The target is a DNA-binding transcriptional repressor of flagellar, motility and chemotaxis genes from Phyllobacteriaceae. The site is largely helical, with a short loop between two of its helices, and presents a mixture of aliphatic, polar and charged side chains. The binder is a nanobody of 124 residues, numbered sequentially rather than by an antibody scheme. All structures and outcomes described here are computed predictions, and none has been measured.

Target sequence: MNAPLNHPLPLLDLDVLRTFVAIAETGSFTTAANAVFRTPSAVSMQIKKLEDILGRSVFARDARSVTLTTDGEMLLGYARRLLSINREVVSKFIIPDIVGVVRLGSPDDYGERVLHMS

Starting binder: QVQLVESGGGLVQPGGSLRLSCAASGFTISNGRMGWFRQDPGKEREFVAALSGFLGFTAYADSVKGRFTISRDNAKNTLYLQMNNPKPEDTAVYYCARATGGGDIRYPSAYDYWGQGTQVTVSS

The two are predicted to dock like this:
């Protein structure tokens, strides 16, 4: 018995996708949680919710380390694209494009910072 | 062919500063999982700092947090470690590393490409 499809497809939360990418890229739920300013349990709940929405596991259940499933590898590619578009949109509104704005110092001394120029 | 070449090591006084560079070739670091490790003679390599790939989040060993800063310059394809207020216990050979697979970026086992290292000596 198939459920009716009268409802639109779910929207993925970009904040959750960012958490997912953080876990994939750091290889640690704890490190990712620190990076996104959440507890490890909150991060685990975010991933569980994401997997429930997708109906697929994105991390391997039995791995001794953080390991992406095949579905997780596919999601990682899309997640990066969506987050990249989000960054582009936000940069058009929040980053100042006022004539005369100058960033001082080397961008290399400020961690992963984007030099804002217009 | 992937290469990582560290430079900028040397002698530094406590409380001074030093910036290490890691010139990367054969890949683009902008989405790379990159790290700095250090090694005392007779010991295993110790985690210092790492950048996550696309997101660019940083992680630091507790012993260096607040004093060292990892960064990258995508235009120069170069990773940096800014070492402020170094202490004698920071004396070590410093290695730049890249991880192309999975694994926790805080551990050497996640990394499959390594530079030859640059010596940092903090006078006591």
């Amino acid at each position: 018995m198939n459920a009716p499809l009268n409802h639109p497809l779910p929207l993925l939360d970009l904040d959750v996708l960012r958490t997912f990418v953080a876990i994939a890229e750091t290889g640690s739920f704890t490190t990712a949680a620190n990076a996104v300013f959440r507890t490890p349990s909150a991060v685990s709940m975010q991933i569980k919710k994401l997997e429930d929405i997708l109906g697929r596991s994105v991390f391997a259940r039995d791995a001794r380390s953080v390991t992406l499933t095949t579905d997780g590898e596919m999601l990682l590619g899309y997640a990066r694209r969506l987050l990249s578009i989000n960054r582009e949109v936000v940069s058009k509104f929040i980053i100042p494009d006022i004539v005369g704005v100058v960033r001082l110092g080397s961008p290399d001394d400020y961690g992963e910072r984007v030099l804002h120029m217009s | 062919q992937v290469q990582l070449v560290e430079s900028g090591g040397g002698l530094v006084q406590p409380g001074g500063s030093l910036r290490l560079s890691c010139a990367a070739s054969g890949f683009t670091i902008s989405n790379g999982r990159m790290g700095w490790f250090r090694q005392d003679p007779g010991k295993e390599r110790e985690f210092v700092a790492a950048l996550s790939g696309f997101l660019g989040f940083t992680a630091y060993a507790d012993s260096v947090k607040g004093r060292f800063t990892i960064s990258r310059d995508n235009a120069k394809n170069t990773l940096y470690l800014q070492m402020n207020n170094p202490k004698p216990e920071d004396t070590a050979v410093y290695y730049c590393a890249r991880a192309t697979g999975g694994g926790d970026i805080r551990y050497p086992s996640a990394y499959d490409y390594w530079g030859q290292g640059t010596q940092v000596t903090v006078s006591s």

In the starting model, the binder's R33 in CDR1 and S52, F54 and L55 in CDR2 gather around target E25. Binder F57 lies against a neighbouring aliphatic patch, while I105 and R106 in CDR3 meet target T26 and T31. This design is the first reference. Each variant is made from the current reference and replaces it only if it fares better.

Once Y107->D is made, the predicted interaction with the target is undermined. Neither the tyrosine nor the aspartate at this CDR3 position holds a steady contact with the target. The binder shifts, but the contacts do not explain the loss.

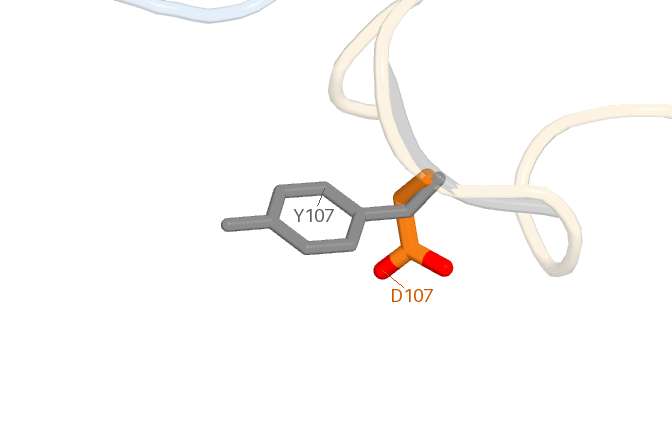
Y107->D, with the old side chain in gray and the new in orange; target residues, blue in other close-ups, are too distant to appear. Throughout, dashed lines are the polar contacts of just the one model drawn; the discussion ignores those that don't recur across predictions.

With F54->Y/F57->Y, the modelled complex seems far more loosely bound. In the reference, binder F54 rests against target R80, L83, S84 and R87, and F57 against target A22, A35 and V36. The variant has no reliable placement. Burying a hydroxyl without a partner is costly, which may be the difficulty at either ring.

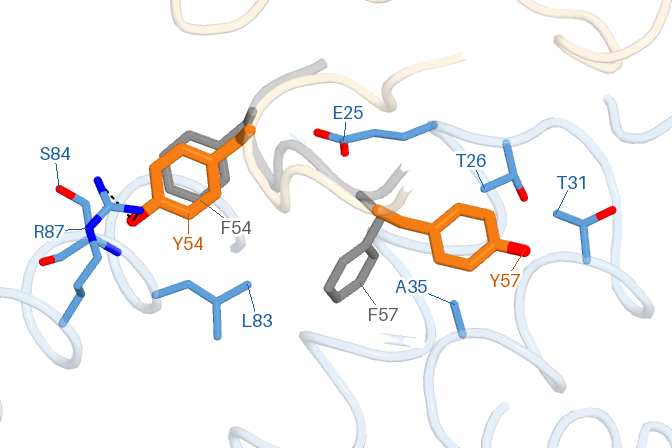
F54->Y/F57->Y beside target E25, A35, L83, S84 and R87.

Predicted affinity after S52->G/L55->F/I105->M is sharply reduced. The original side chains all touch the target: S52 at E25, L55 at R18, V21 and A22, and I105 at T26. With all three altered, the model settles on no clear arrangement, and the fault cannot be assigned.

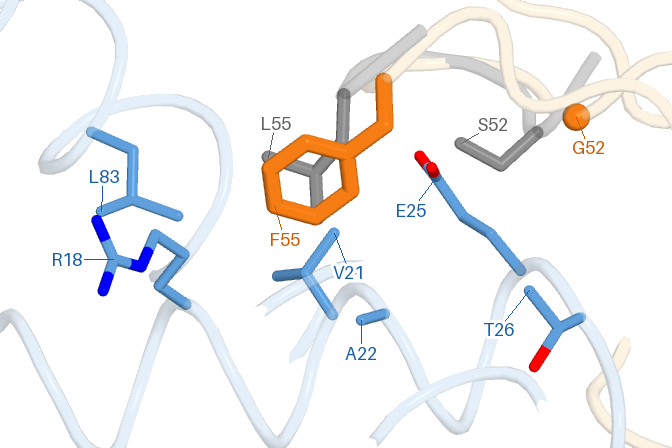
L55->F and S52->G among target R18, V21, A22, E25 and T26.

Once F57->V/I105->S is in the sequence, affinity is expected to be much lower. Both edits remove nonpolar surface, one facing target A22, A35 and V36, the other facing target T26. No dependable complex emerges, plausibly because the shorter side chains cover too little of the site.

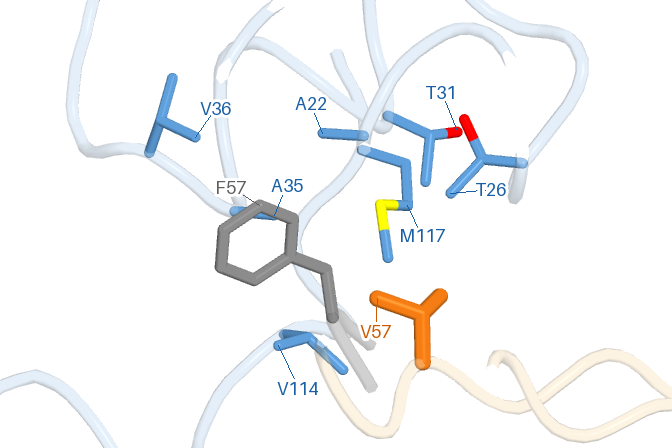
F57->V near target A22, T26, A35 and V36.

Once G53->S/G103->S is made, the modelled interaction is weakened. Binder S53 forms hydrogen bonds to target E25 and R80, where glycine only grazed E25, and binder S52 also gains a bond to E25. Position 103 stays peripheral. The binder moves, however, and its L55 leaves target A22. The new bonds, which compete with water, may not repay the disturbed packing.

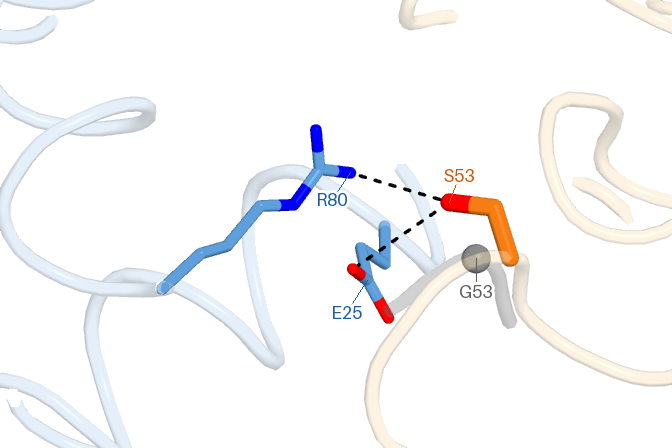
G53->S with target E25 and R80.

With L55->F/T58->L/R106->I, the modelled complex seems far more tightly bound. Whereas L55 met target R18, V21 and A22, F55 spans V21, R80, L83 and R87, taking over R80 and L83 from binder F54. A broad ring suits this surface of aliphatic groups and long arginine stems. As the binder resettles, its F57 gains target V21 and E25, and its S52 bonds to the E25 backbone.

Binder L58 makes only glancing contact, and I106 gives up the arginine's hydrogen bond to target T31. The repacking of CDR2 is a plausible source of the gain, although no single edit is isolated. All three pass into the new reference.

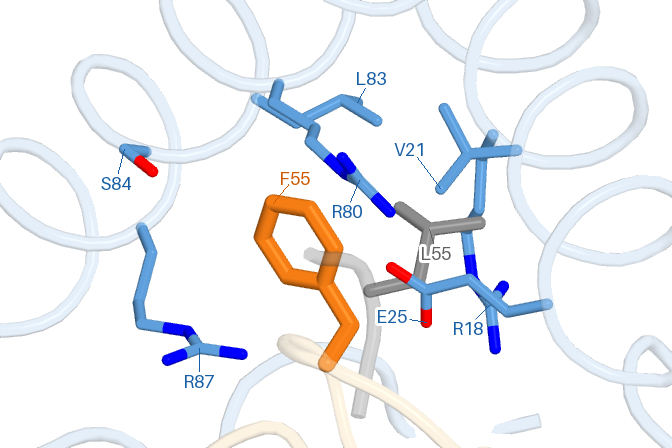
L55->F amid target R18, V21, R80, L83 and R87.

Computed affinity after F57->E/L58->Y is greatly reduced. Binder F57 in the reference now lies among target R18, V21, A22, E25, A35 and V36, while L58 merely brushes A35 and G111. The variant cannot be placed with confidence. A carboxylate is probably ill suited to a mostly nonpolar patch bordered by another glutamate.

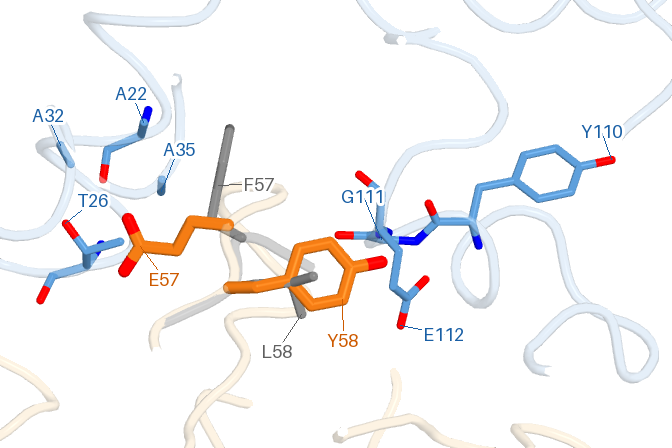
F57->E/L58->Y laid onto the reference pose, near target A22, A35, G111 and E112.

Once S30->E/L51->K/F57->K is in the sequence, affinity is predicted to be far lower. Binder S30 has no steady contact and L51 scarcely reaches target E112, so F57 is the only substantial contact replaced. No clear binding mode remains. Positive charge may fit its patch no better than negative, though the other new charges could also disturb the nanobody.

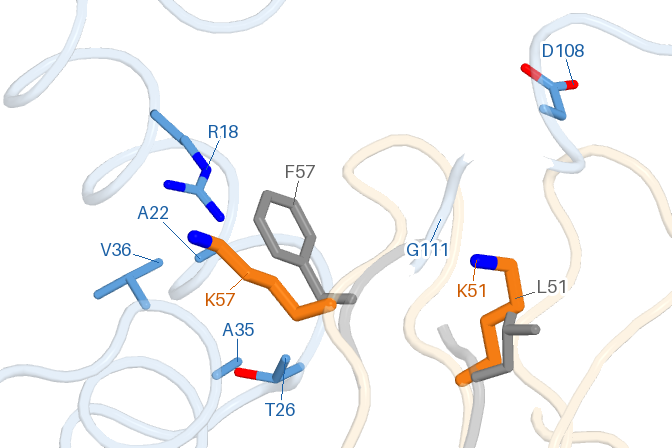
F57->K and L51->K laid onto the reference pose, near target R18, A22, A35, V36 and D108.

Once R33->K/S52->T/F57->L is made, the predicted interaction is severely undermined. Binder R33 bonds to the backbone of both target E25 and T26, but lysine reaches only E25. Binder T52 leans on E25 without the serine's hydrogen bond, and L57 keeps only target A22 of the ring's partners. Binder I106 gains packing against target T31, yet the interface is thinner overall, suggesting that shape matters even where charge and hydrophobicity are conserved.

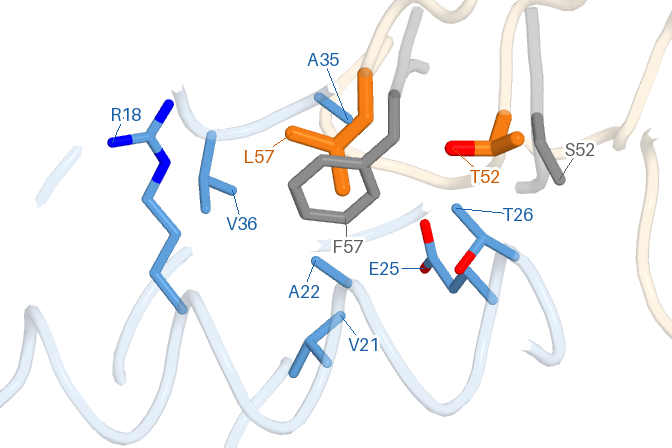
F57->L and S52->T with target R18, V21, A22, E25, A35 and V36.

With L51->V/S52->Y, the computed complex seems much more loosely bound. Binder L51 is marginal to the interface, but S52 sits within bonding distance of the target E25 backbone. The variant finds no convincing position, perhaps because so close an approach leaves no room for tyrosine.

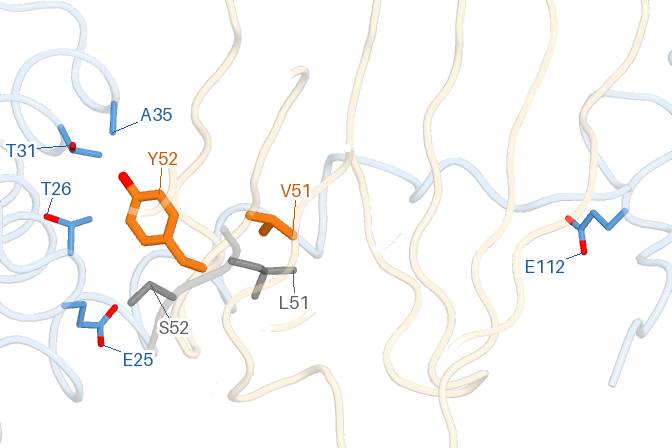
S52->Y and L51->V beside target E25, T26 and E112.

Predicted affinity after I105->L is strongly reduced. Leucine preserves the main-chain hydrogen bond and the packing with target T26, but loses target T31 as the binder shifts. Added contact between binder S52 and target E25 does not compensate. Since the two side chains are isomers, this single edit points to geometry: isoleucine's branch near the backbone seems to fit the two threonines better.

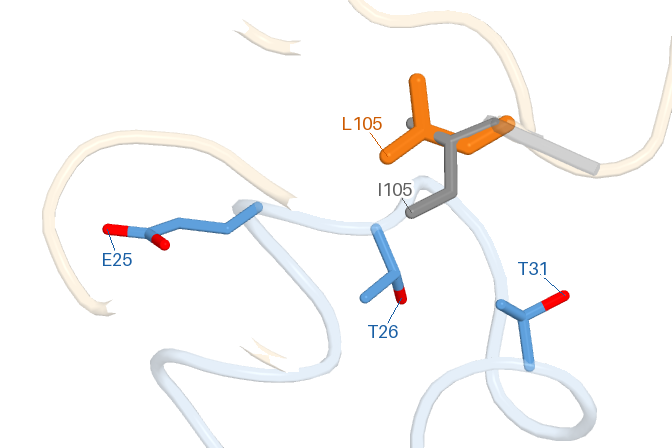
I105->L against target E25, T26 and T31.

Once S52->R/G53->L/I106->A is in the sequence, affinity is expected to be far lower. Two small binder residues next to target E25 become bulky, and I106, which only skims target T31, is shortened. No trustworthy arrangement results. Arginine could in principle pair with the glutamate, but crowding may outweigh that attraction.

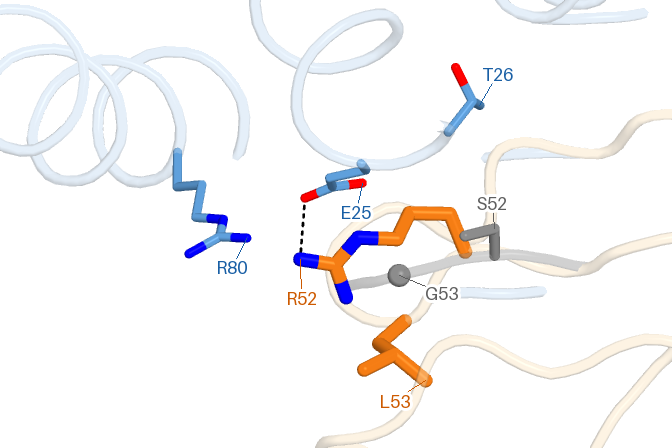
S52->R and G53->L near target E25, T26 and R80.

Once F55->M/I105->Y is made, the modelled interaction is greatly weakened. Binder M55 contacts only target R18, abandoning the ring's hold on V21, R80, L83 and R87. Binder Y105 retains the isoleucine's contacts with target T26 and T31. The visible loss is therefore at position 55, though the tyrosine may contribute to the accompanying shift.

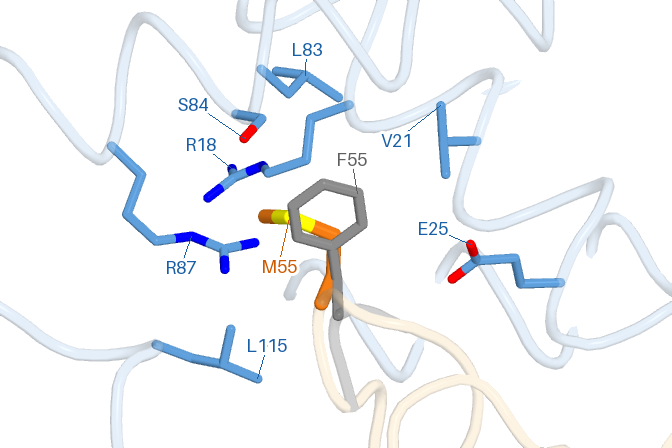
F55->M with target R18, V21, L83 and R87.

With F54->S, the modelled complex seems more tightly bound. In the reference, binder F54 offers only a backbone hydrogen bond to target E25, with F55 occupying much of its former surface. Serine loses that bond and lightly touches target E25 and R87. The contacts alone do not explain the gain, but removing a redundant ring may let the loop settle better. This variant becomes the reference.

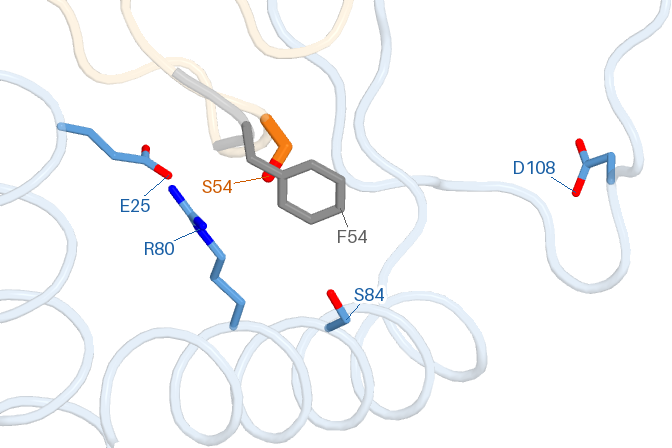
F54->S beside target E25, R80, S84 and D108.

Computed affinity after L58->W is sharply reduced. Leucine only brushes target A35, whereas tryptophan lies against target H116, outside the main site, and the binder changes position. Accommodating the large ring probably compromises the fit elsewhere.

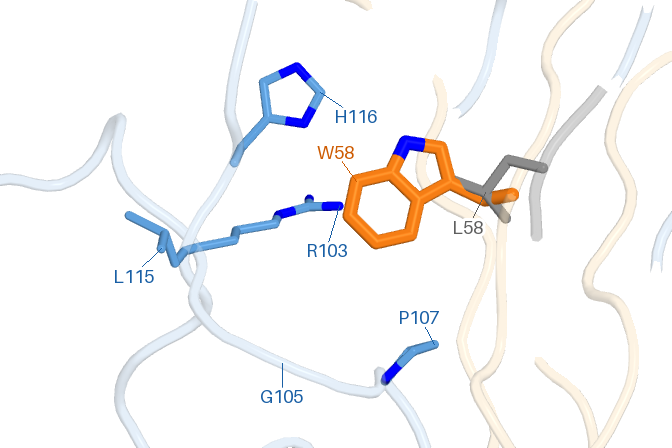
L58->W near target P107, L115 and H116.

Once R33->Y/F57->L is in the sequence, predicted affinity is much lower. The edits remove both the guanidinium that bridges the target backbone at E25 and T26 and the ring that covers the patch around target A22. The model yields no secure placement, consistent with the loss of one or both anchors.

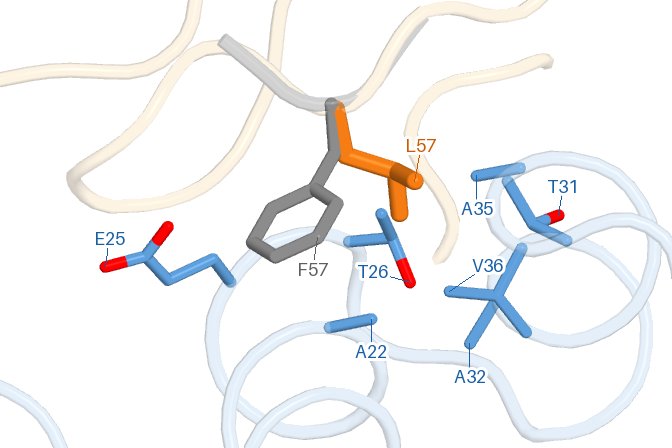
F57->L laid onto the reference pose, among target A22, E25, T26, A35 and V36.

Once S52->A/Y107->D is made, the predicted interaction is strengthened. Alanine exchanges the serine's hydrogen bond for packing against target E25, and the binder adjusts its position. Binder residue 107 still has no steady contact. Y107->D alone was unfavorable earlier, which hints that alanine suits this close approach, but the background has changed and the credit remains uncertain. Both edits enter the reference.

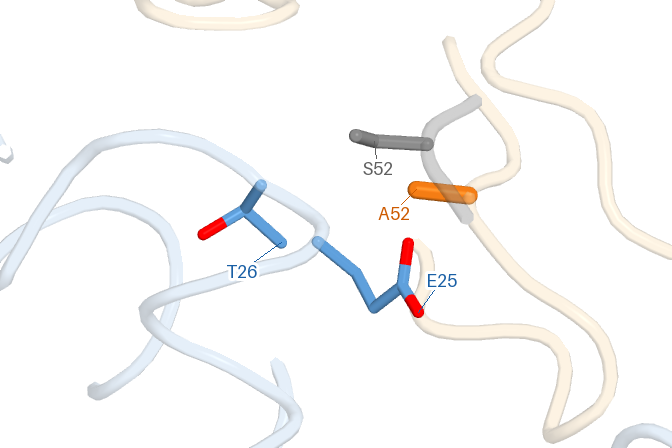
S52->A with target E25 and T26.

With A52->G/L58->T/I105->M, the modelled complex seems far more loosely bound. Glycine keeps little of the alanine's contact with target E25, binder T58 remains peripheral, and M105 retains target T26 and T31. Elsewhere, binder S54 loses a backbone hydrogen bond to target R87, and F55 loses target S84. A more flexible CDR2 could account for this, though the edits are not separated.

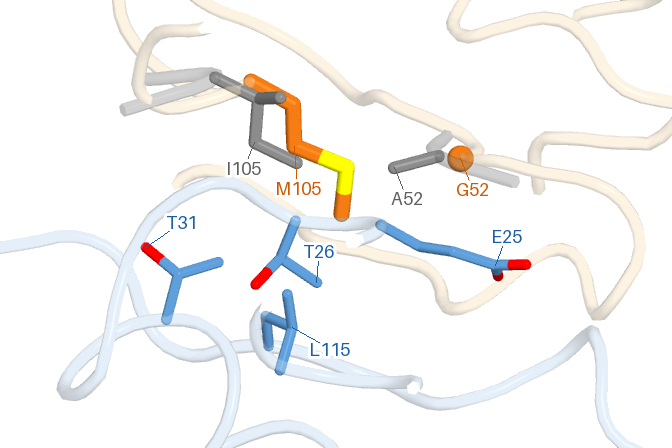
I105->M and A52->G beside target E25, T26 and T31.

The best design is thus the reference carrying S52->A/F54->S/L55->F/T58->L/R106->I/Y107->D. It is predicted to bind far better than the starting nanobody, and its interface is modelled with confidence.

Final binder: QVQLVESGGGLVQPGGSLRLSCAASGFTISNGRMGWFRQDPGKEREFVAALAGSFGFLAYADSVKGRFTISRDNAKNTLYLQMNNPKPEDTAVYYCARATGGGDIIDPSAYDYWGQGTQVTVSS

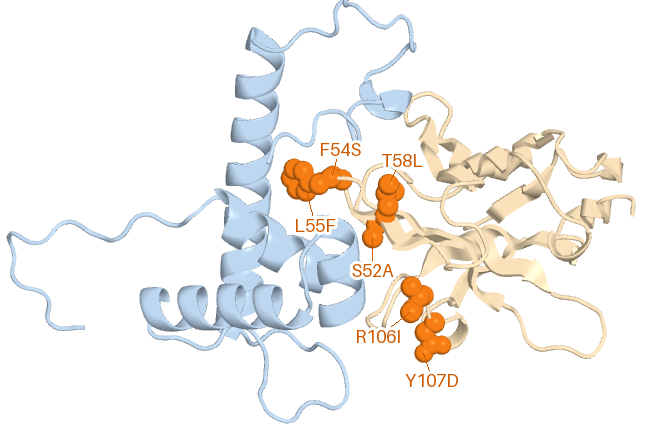
The final complex, with the target pale blue, the binder pale orange and the side chains that differ from the start as orange spheres.

Against this target, the predictions favor two phenylalanines in CDR2: F55 across target V21, R80, L83, S84 and R87, and F57 across target R18, V21, A22, E25, A35 and V36. They also favor a polar hold on the target backbone at E25 and T26, supplied by binder R33 and the main chain of I105, whose side chain fits against target T26 and T31. Binder D104, never edited, adds hydrogen bonds to target S28 and T31.

Around these anchors, the favored binder residues are small: alanine at 52, glycine at 53 and, once F55 is present, serine at 54. The clearest things to avoid are leucine at 105 and tryptophan at 58, each tested alone. Combined edits also argue against bulk or glycine at 52 and against replacing R33, F55 or F57. Extra hydrogen bonds or outlying contacts bring no predicted benefit in themselves, and the close fit of the central residues appears to matter more.